Designing a minibinder against a DUF4442 domain-containing protein

The target is a DUF4442 domain-containing protein from Flavobacteriales.

Target sequence: MAKRKTLTQWRWMLRIMGWWYIPLIGYVRPRLELIDDEKAVLSIRLRRRTRNHLKSMYFGSLAVGADVAAGLHAFYFSDELGVKPSFVFKSMQATFHKRAMSTVYFTSNEGIKVKELVLLAQQTGERQNLFVTVEATSEGESVATFLMEISVRLSDL

Starting binder sequence: QEDEEEEELFEEMDEEMEKFFDKVEENDSEKSREAMEEFMAMFAKFMDALENGSDNVEKFAKAFIEFMKEMEKLLQ

The two are predicted to dock like this:
Amino acid sequence: MAKRKTLTQWRWMLRIMGWWYIPLIGYVRPRLELIDDEKAVLSIRLRRRTRNHLKSMYFGSLAVGADVAAGLHAFYFSDELGVKPSFVFKSMQATFHKRAMSTVYFTSNEGIKVKELVLLAQQTGERQNLFVTVEATSEGESVATFLMEISVRLSDL
Amino acid sequence: QEDEEEEELFEEMDEEMEKFFDKVEENDSEKSREAMEEFMAMFAKFMDALENGSDNVEKFAKAFIEFMKEMEKLLQ
Repeated sequence: MAKRKTLTQWRWMLRIMGWWYIPLIGYVRPRLELIDDEKAVLSIRLRRRTRNHLKSMYFGSLAVGADVAAGLHAFYFSDELGVKPSFVFKSMQATFHKRAMSTVYFTSNEGIKVKELVLLAQQTGERQNLFVTVEATSEGESVATFLMEISVRLSDL
Repeated sequence: QEDEEEEELFEEMDEEMEKFFDKVEENDSEKSREAMEEFMAMFAKFMDALENGSDNVEKFAKAFIEFMKEMEKLLQ
């Protein structure tokens, strides 16, 4: 029985990605709120570093949130298999519904689909693609919807 | 309570990481290269503790913060 990483461990892993691998993500300071097999939720606070000139959430900060939220399950399930994914985004579509005037939460509810994708990548040894929807909400209201196309290969057996 | 303490630790680490890298990048010296080598060694230990689910992750994080503060003084 494989031992799962805790929420605290994943929070540190996200911070490390921001410090070492992708400093732009680190600058935005996303916080992982929840991750399980079905759902991943992270938040980005509205601060000087994440806002635009109108004091709402900068769309680039929203894109970072969608980036992280869409990709987390690929790493989550690859970690359970003891392998590292080769992960990229092939496309991104965003619809902005309203300005975000406070903390934004980024939710993916498609963890099971990502699990199936990772297992298929392992089984076939081939790169697999999937569209993941990320909903960005602020104060309970949708502020943006992202359609993120992830692309995953498991090259290290 | 645990989340608040964890977030404070994250924020302190964010600040010290930024300061440390700024100092190292500004100061191309033997001291800066040695500091980076020690940083990498401590980072590897922290990563190992984190990946193995060690109860000592916060202890390693705090030690790492203190290391960076010490190096900031030496690299002035």

All structures here, and all verdicts on whether a mutation helps, harms or preserves binding, come from computation rather than measurement.

Mutant 1. Glutamine goes in place of Phe10, a residue in the binder's first helix that lies against the target's Arg11, Trp12 and Arg15. Computed binding goes up sharply, and this becomes the working design. Gln10 keeps the contacts with Trp12 and Arg15 but leaves Arg11, while the binder's Asp14 now rests against Arg15. An amide, which can accept hydrogen bonds, probably suits these arginine-rich surroundings better than a nonpolar ring.

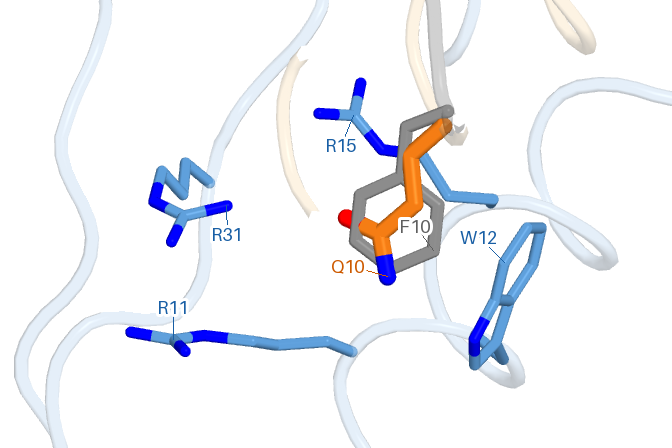
Glutamine in place of Phe10 near the target's Arg11, Trp12, Arg15 and Arg31, with the old side chain gray, the new one orange and target residues blue. The close-ups each come from a single predicted structure, whose polar contacts are dashed; a bond that most other predictions lack is treated as absent in the text.

Mutant 2. Next comes isoleucine in place of the binder's Gln10, which touches the target's Trp12 and Arg15. The result is a much poorer predicted binder, so glutamine stays. Ile10 reaches the same residues, but the binder's Asp14 no longer packs against Arg15. Contact alone is evidently not enough here, and the polar tip of glutamine may be what matters.

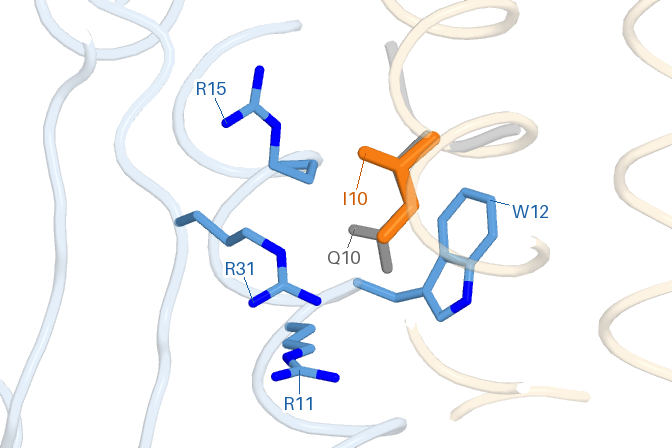
Isoleucine in place of Gln10, with the target's Arg11, Trp12, Arg15 and Arg31.

Mutant 3. The binder's first helix receives tyrosine in place of Phe21, whose ring sits against the target's Trp20. The mutation is predicted to be strongly deleterious and is dropped. Tyr21 still meets Trp20, although the binder's Phe46 loses touch with the target's Trp19. The added hydroxyl may fit badly in a nonpolar spot, but the contacts do little to explain so large an effect.

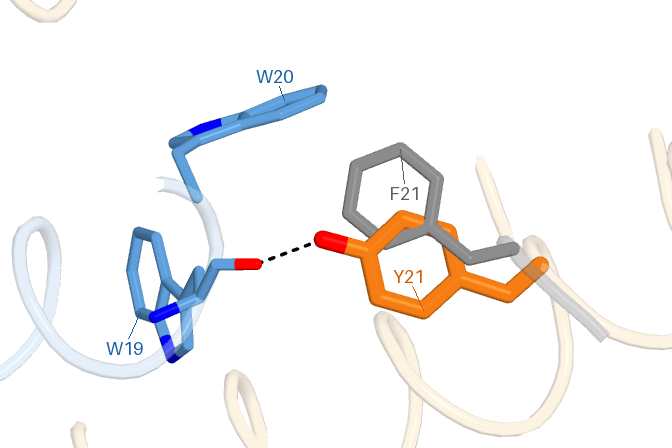
Tyrosine in place of Phe21, with the target's Trp19 and Trp20.

Mutant 4. In the binder's second helix, arginine goes in place of Phe43, which covers the target's Ile16, Trp19 and Trp20. Computed binding goes down, and the working design is unchanged. Arg43 holds on to Trp20 and forms a hydrogen bond with the target's Tyr21, but gives up Ile16 and Trp19. The new bond apparently cannot repay the loss of a broad hydrophobic ring.

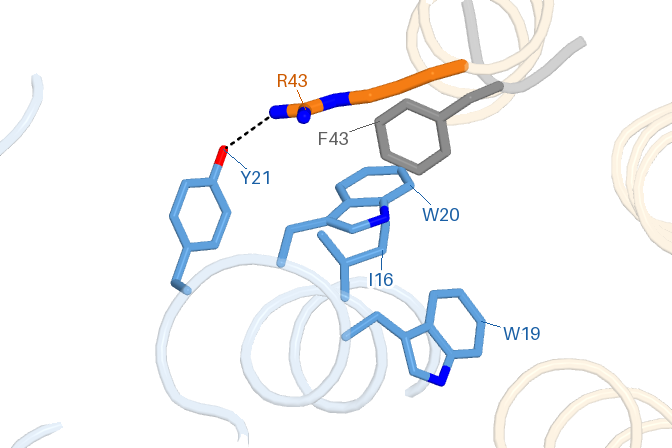
Arginine in place of Phe43, with the target's Ile16, Trp19, Trp20 and Tyr21.

Mutant 5. This mutant has isoleucine in place of Glu11, a first-helix residue of the binder that forms a salt bridge with the target's Arg47. It is a poorer predicted binder and is set aside. Ile11 only grazes the target's Arg15 and Arg29, and the binder's Asp14 loses its own salt bridge to Arg29. The likely cost is the loss of charge pairing on a positive surface.

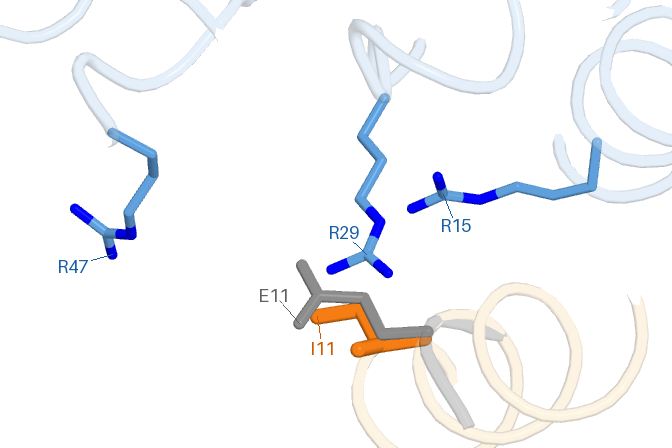
Isoleucine in place of Glu11, with the target's Arg15, Arg29 and Arg47.

Mutant 6. One position before the binder's glutamine comes phenylalanine in place of Leu9, which leans on the target's Trp12. Computed binding falls steeply, and leucine is kept. The mutant cannot be placed reliably on the target, so there are no new contacts to read. One possibility is that the space beside Trp12 is too tight for a rigid ring.

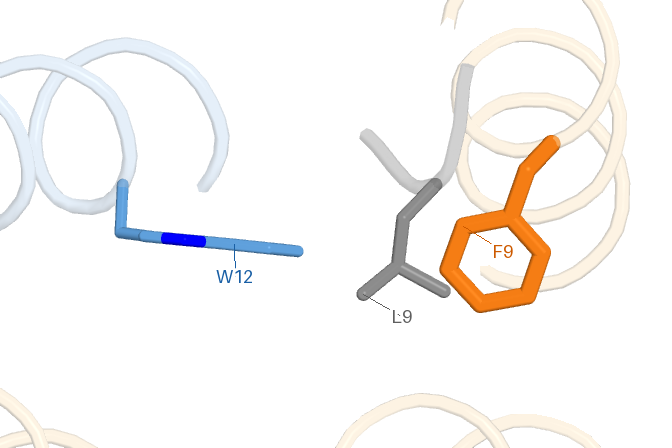
Phenylalanine in place of Leu9, with the target's Trp12.

Mutant 7. Late in the binder's second helix, valine goes in place of Leu50. The leucine touches the target's Gln9, Trp12 and Met13, and makes a backbone hydrogen bond with Gln9. This mutation is predicted to be beneficial and joins Gln10 in the working design. Val50 preserves the hydrogen bond and now packs against Trp12 and the target's Ile16, which the binder's Phe46 also reaches. A shorter hydrophobic side chain may let the helix settle more snugly over this patch.

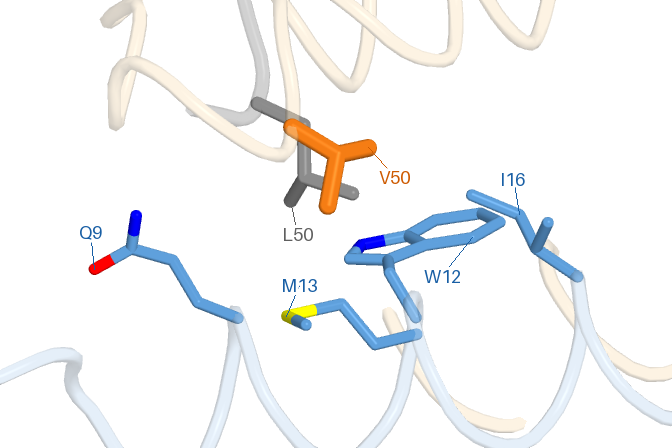
Valine in place of Leu50, with the target's Gln9, Trp12, Met13 and Ile16.

Mutant 8. The first helix now carries valine in place of Glu18, the binder residue that forms salt bridges with the target's Arg29 and Arg49. Computed binding goes down, so the glutamate remains. Val18 finds no lasting partner on the target. A salt bridge appears between the binder's Glu7 and the target's Arg45, but it seemingly does not make up for those removed.

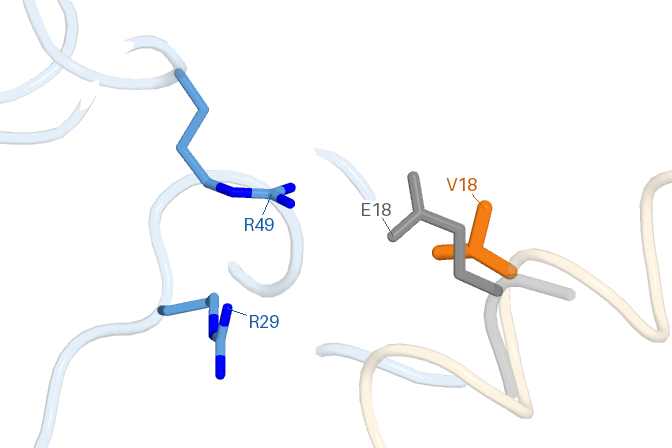
Valine in place of Glu18, with the target's Arg29 and Arg49.

Mutant 9. Glutamate goes in place of Phe46, a second-helix residue of the binder that spans the target's Trp12, Ile16 and Trp19. This is a far poorer predicted binder and is discarded. Glu46 makes no persistent contact, and the binder shifts on the target, losing the links from its Asp3 to Arg11 and from its Glu6 to Thr8. Although the target is rich in arginine, this patch is hydrophobic, and a carboxylate here would probably shed water without finding a partner.

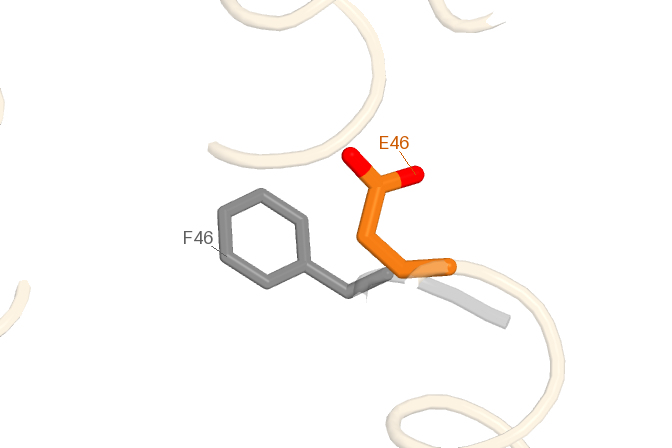
Glutamate in place of Phe46, with the old binder laid onto the new pose and no target residue near enough to draw.

Mutant 10. Here the binder's first helix has glutamine in place of Met13, which rests on the target's Trp19. The mutation is predicted to be highly deleterious, and methionine is retained. Gln13 touches the same tryptophan, so the contacts offer no explanation. The side chains are similar in length, which suggests that methionine's nonpolar character is important.

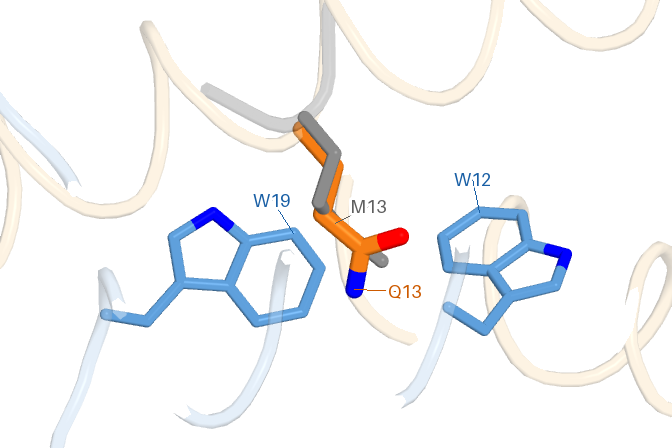
Glutamine in place of the binder's Met13, with the target's Trp12 and Trp19.

Mutant 11. The same binder position takes phenylalanine in place of Met13, the neighbor of the target's Trp19. Computed binding goes down by a wide margin, and the working design stands. Phe13 meets the target's Trp12 and Arg15 instead of Trp19, and salt bridges from the binder's Glu7 to Arg31 and from its Asp14 to Arg29 disappear. Together with the glutamine result, this suggests that the site needs a side chain both nonpolar and flexible.

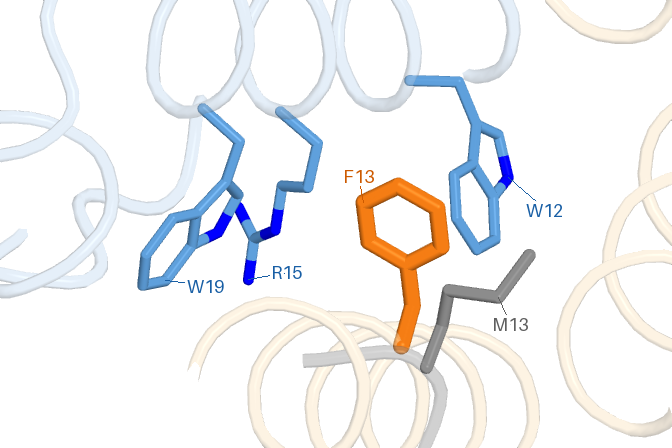
Phenylalanine in place of the binder's Met13, with the target's Trp12, Arg15 and Trp19.

Mutant 12. One residue along the binder, leucine goes in place of Asp14, which forms salt bridges with the target's Arg15 and Arg29 and a hydrogen bond with Trp19. The mutant is a much poorer predicted binder and is not kept. The modelling gives it no trustworthy position on the target. Leucine is bulkier than aspartate and can make none of those polar interactions, and either difference could be responsible.

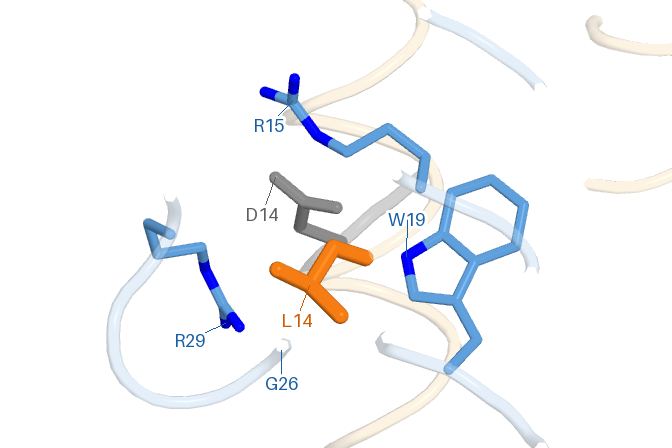
Leucine in place of Asp14, laid onto the earlier design's pose, with the target's Arg15, Trp19, Gly26 and Arg29.

Mutant 13. This mutant puts leucine in place of the binder's Gln10, which lies against the target's Trp12 and Arg15. The change is predicted to be strongly deleterious, so glutamine again stays. Leu10 keeps both contacts and even adds the target's Trp19. Phenylalanine, isoleucine and leucine all fall well short of glutamine, which strengthens the inference that this position favors polarity over extra hydrophobic contact.

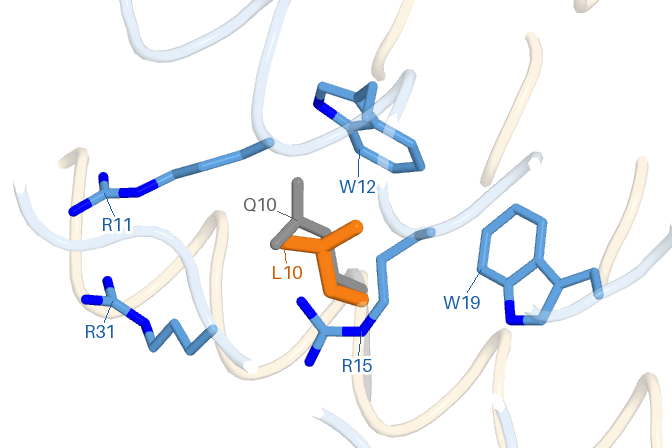
Leucine in place of Gln10, with the target's Arg11, Trp12, Arg15, Trp19 and Arg31.

Mutant 14. Serine goes in place of the binder's Asp14, the residue paired with the target's Arg15 and Arg29 and hydrogen-bonded to Trp19. Computed binding goes up, and Ser14 enters the working design alongside Gln10 and Val50. Serine gives up the salt bridges but keeps the hydrogen bond and fits against Trp19 and Arg29, while the binder's Glu11 takes over the salt bridge to Arg29. Set beside the leucine result, this suggests that small size and hydrogen bonding matter more here than charge.

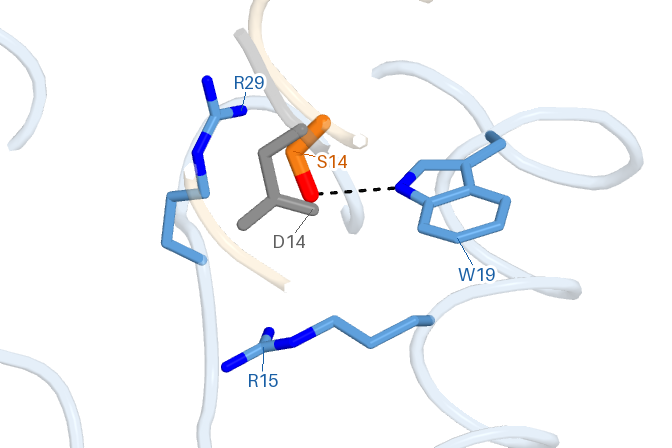
Serine in place of Asp14, with the target's Arg15, Trp19 and Arg29.

Mutant 15. The binder's second helix gets methionine in place of Phe46, whose ring contacts the target's Trp12, Ile16 and Trp19. The outcome is a poorer predicted binder, and phenylalanine is kept. Met46 reaches only Trp12, and the binder's Ser14 stops packing against Trp19. The penalty is milder than with glutamate, so hydrophobicity probably helps, but covering the whole patch seems to take a wide ring.

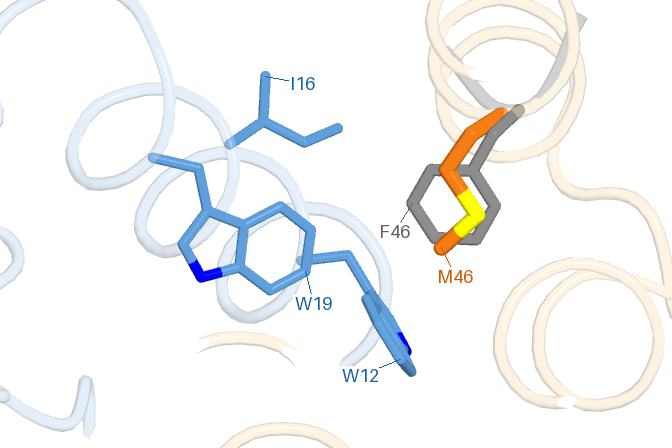
Methionine in place of Phe46, with the target's Trp12, Ile16 and Trp19.

Mutant 16. Near the start of the binder, aspartate goes in place of Glu6, which makes a hydrogen bond with the target's Thr8 and a salt bridge with Arg11. This is predicted to be deleterious and is not carried forward. Asp6 retains the salt bridge but loses the hydrogen bond. With the same charge on a side chain one carbon shorter, it probably cannot reach both partners.

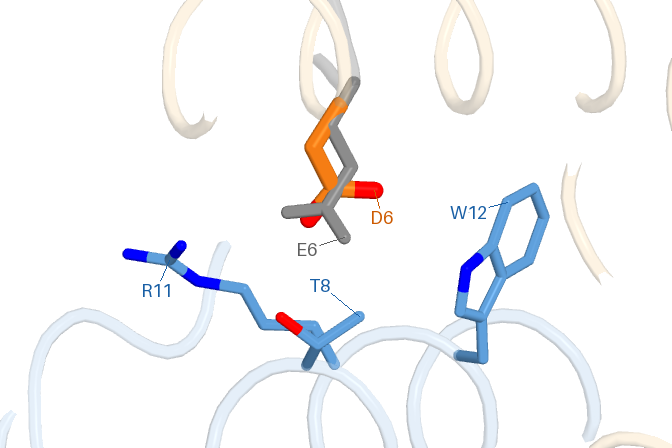
Aspartate in place of Glu6, with the target's Thr8, Arg11 and Trp12.

Mutant 17. Valine in place of the binder's Glu18 returns, now in the design containing Ser14, where the glutamate still pairs with the target's Arg29 and Arg49. Computed binding goes down, and Glu18 stays. Val18 again has no stable contact with the target. The same result in both backgrounds supports the idea that these salt bridges contribute.

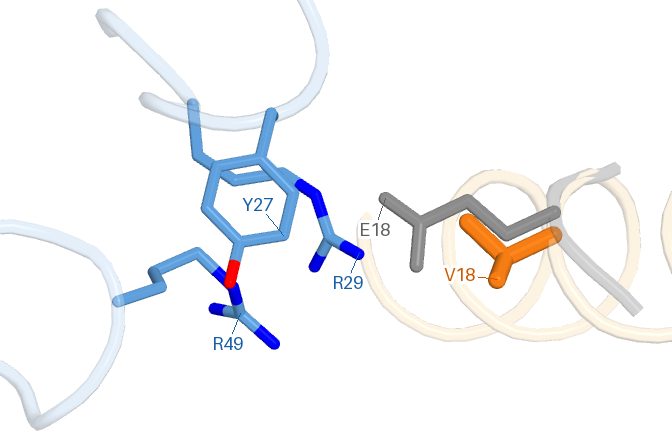
Valine in place of Glu18, with the target's Tyr27, Arg29 and Arg49.

Mutant 18. In the loop after the binder's second helix, aspartate goes in place of Gly53, which only brushes the target's Gln9. The mutation is predicted to be essentially neutral, and the working design keeps glycine. Asp53 lies against Gln9 but gains no salt bridge or hydrogen bond, so this added contact at the rim appears to be worth little.

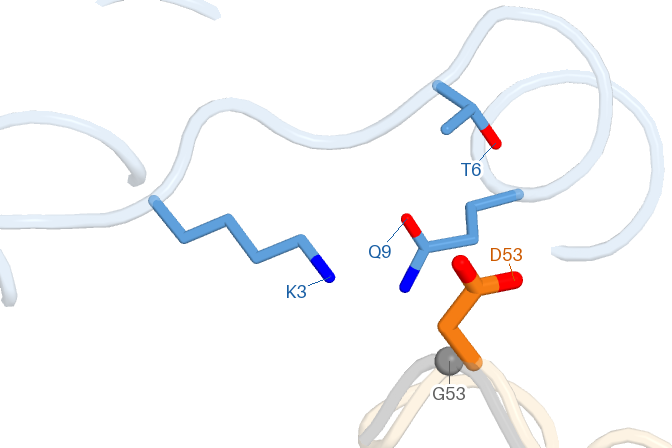
Aspartate in place of Gly53, with the target's Lys3, Thr6 and Gln9.

The best design overall is mutant 14, which carries glutamine in place of Phe10, serine in place of Asp14 and valine in place of Leu50. It is a far better predicted binder than the starting design, and its interface is modelled with confidence.

Final binder sequence: QEDEEEEELQEEMSEEMEKFFDKVEENDSEKSREAMEEFMAMFAKFMDAVENGSDNVEKFAKAFIEFMKEMEKLLQ

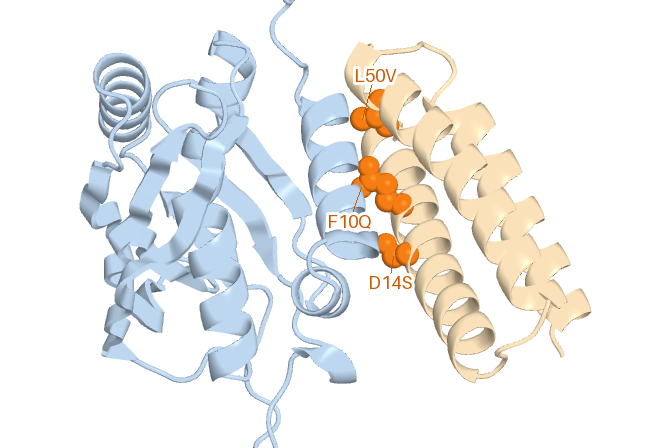
The whole final complex, with the target pale blue, the binder pale orange and the side chains that differ from the start as orange spheres.

The predictions favor a binder that covers the target's Trp12, Ile16, Trp19 and Trp20 with well-fitted nonpolar side chains. On the binder, that means phenylalanine at 21, 43 and 46, leucine at 9, flexible methionine at 13 and compact valine at 50. The binder's Met17, Met36, Phe39, Met40, Met47, Val57 and Ala61 also touch this patch but were not varied.

Along the neighboring arginines, the predictions favor polar residues. Binder positions 6, 11 and 18 suit glutamate, which pairs with the target's Arg11, Arg29, Arg47 and Arg49. Position 10 suits glutamine, which hydrogen-bonds to the target's Arg15 in the final model, and position 14 suits a small hydrogen-bonding residue such as serine. The changes to avoid, by these predictions, are charged or polar groups in the hydrophobic patch, phenylalanine at 9 or 13, a slimmer side chain at 46, a shorter acid at 6, and nonpolar residues at 10, 11, 14 or 18.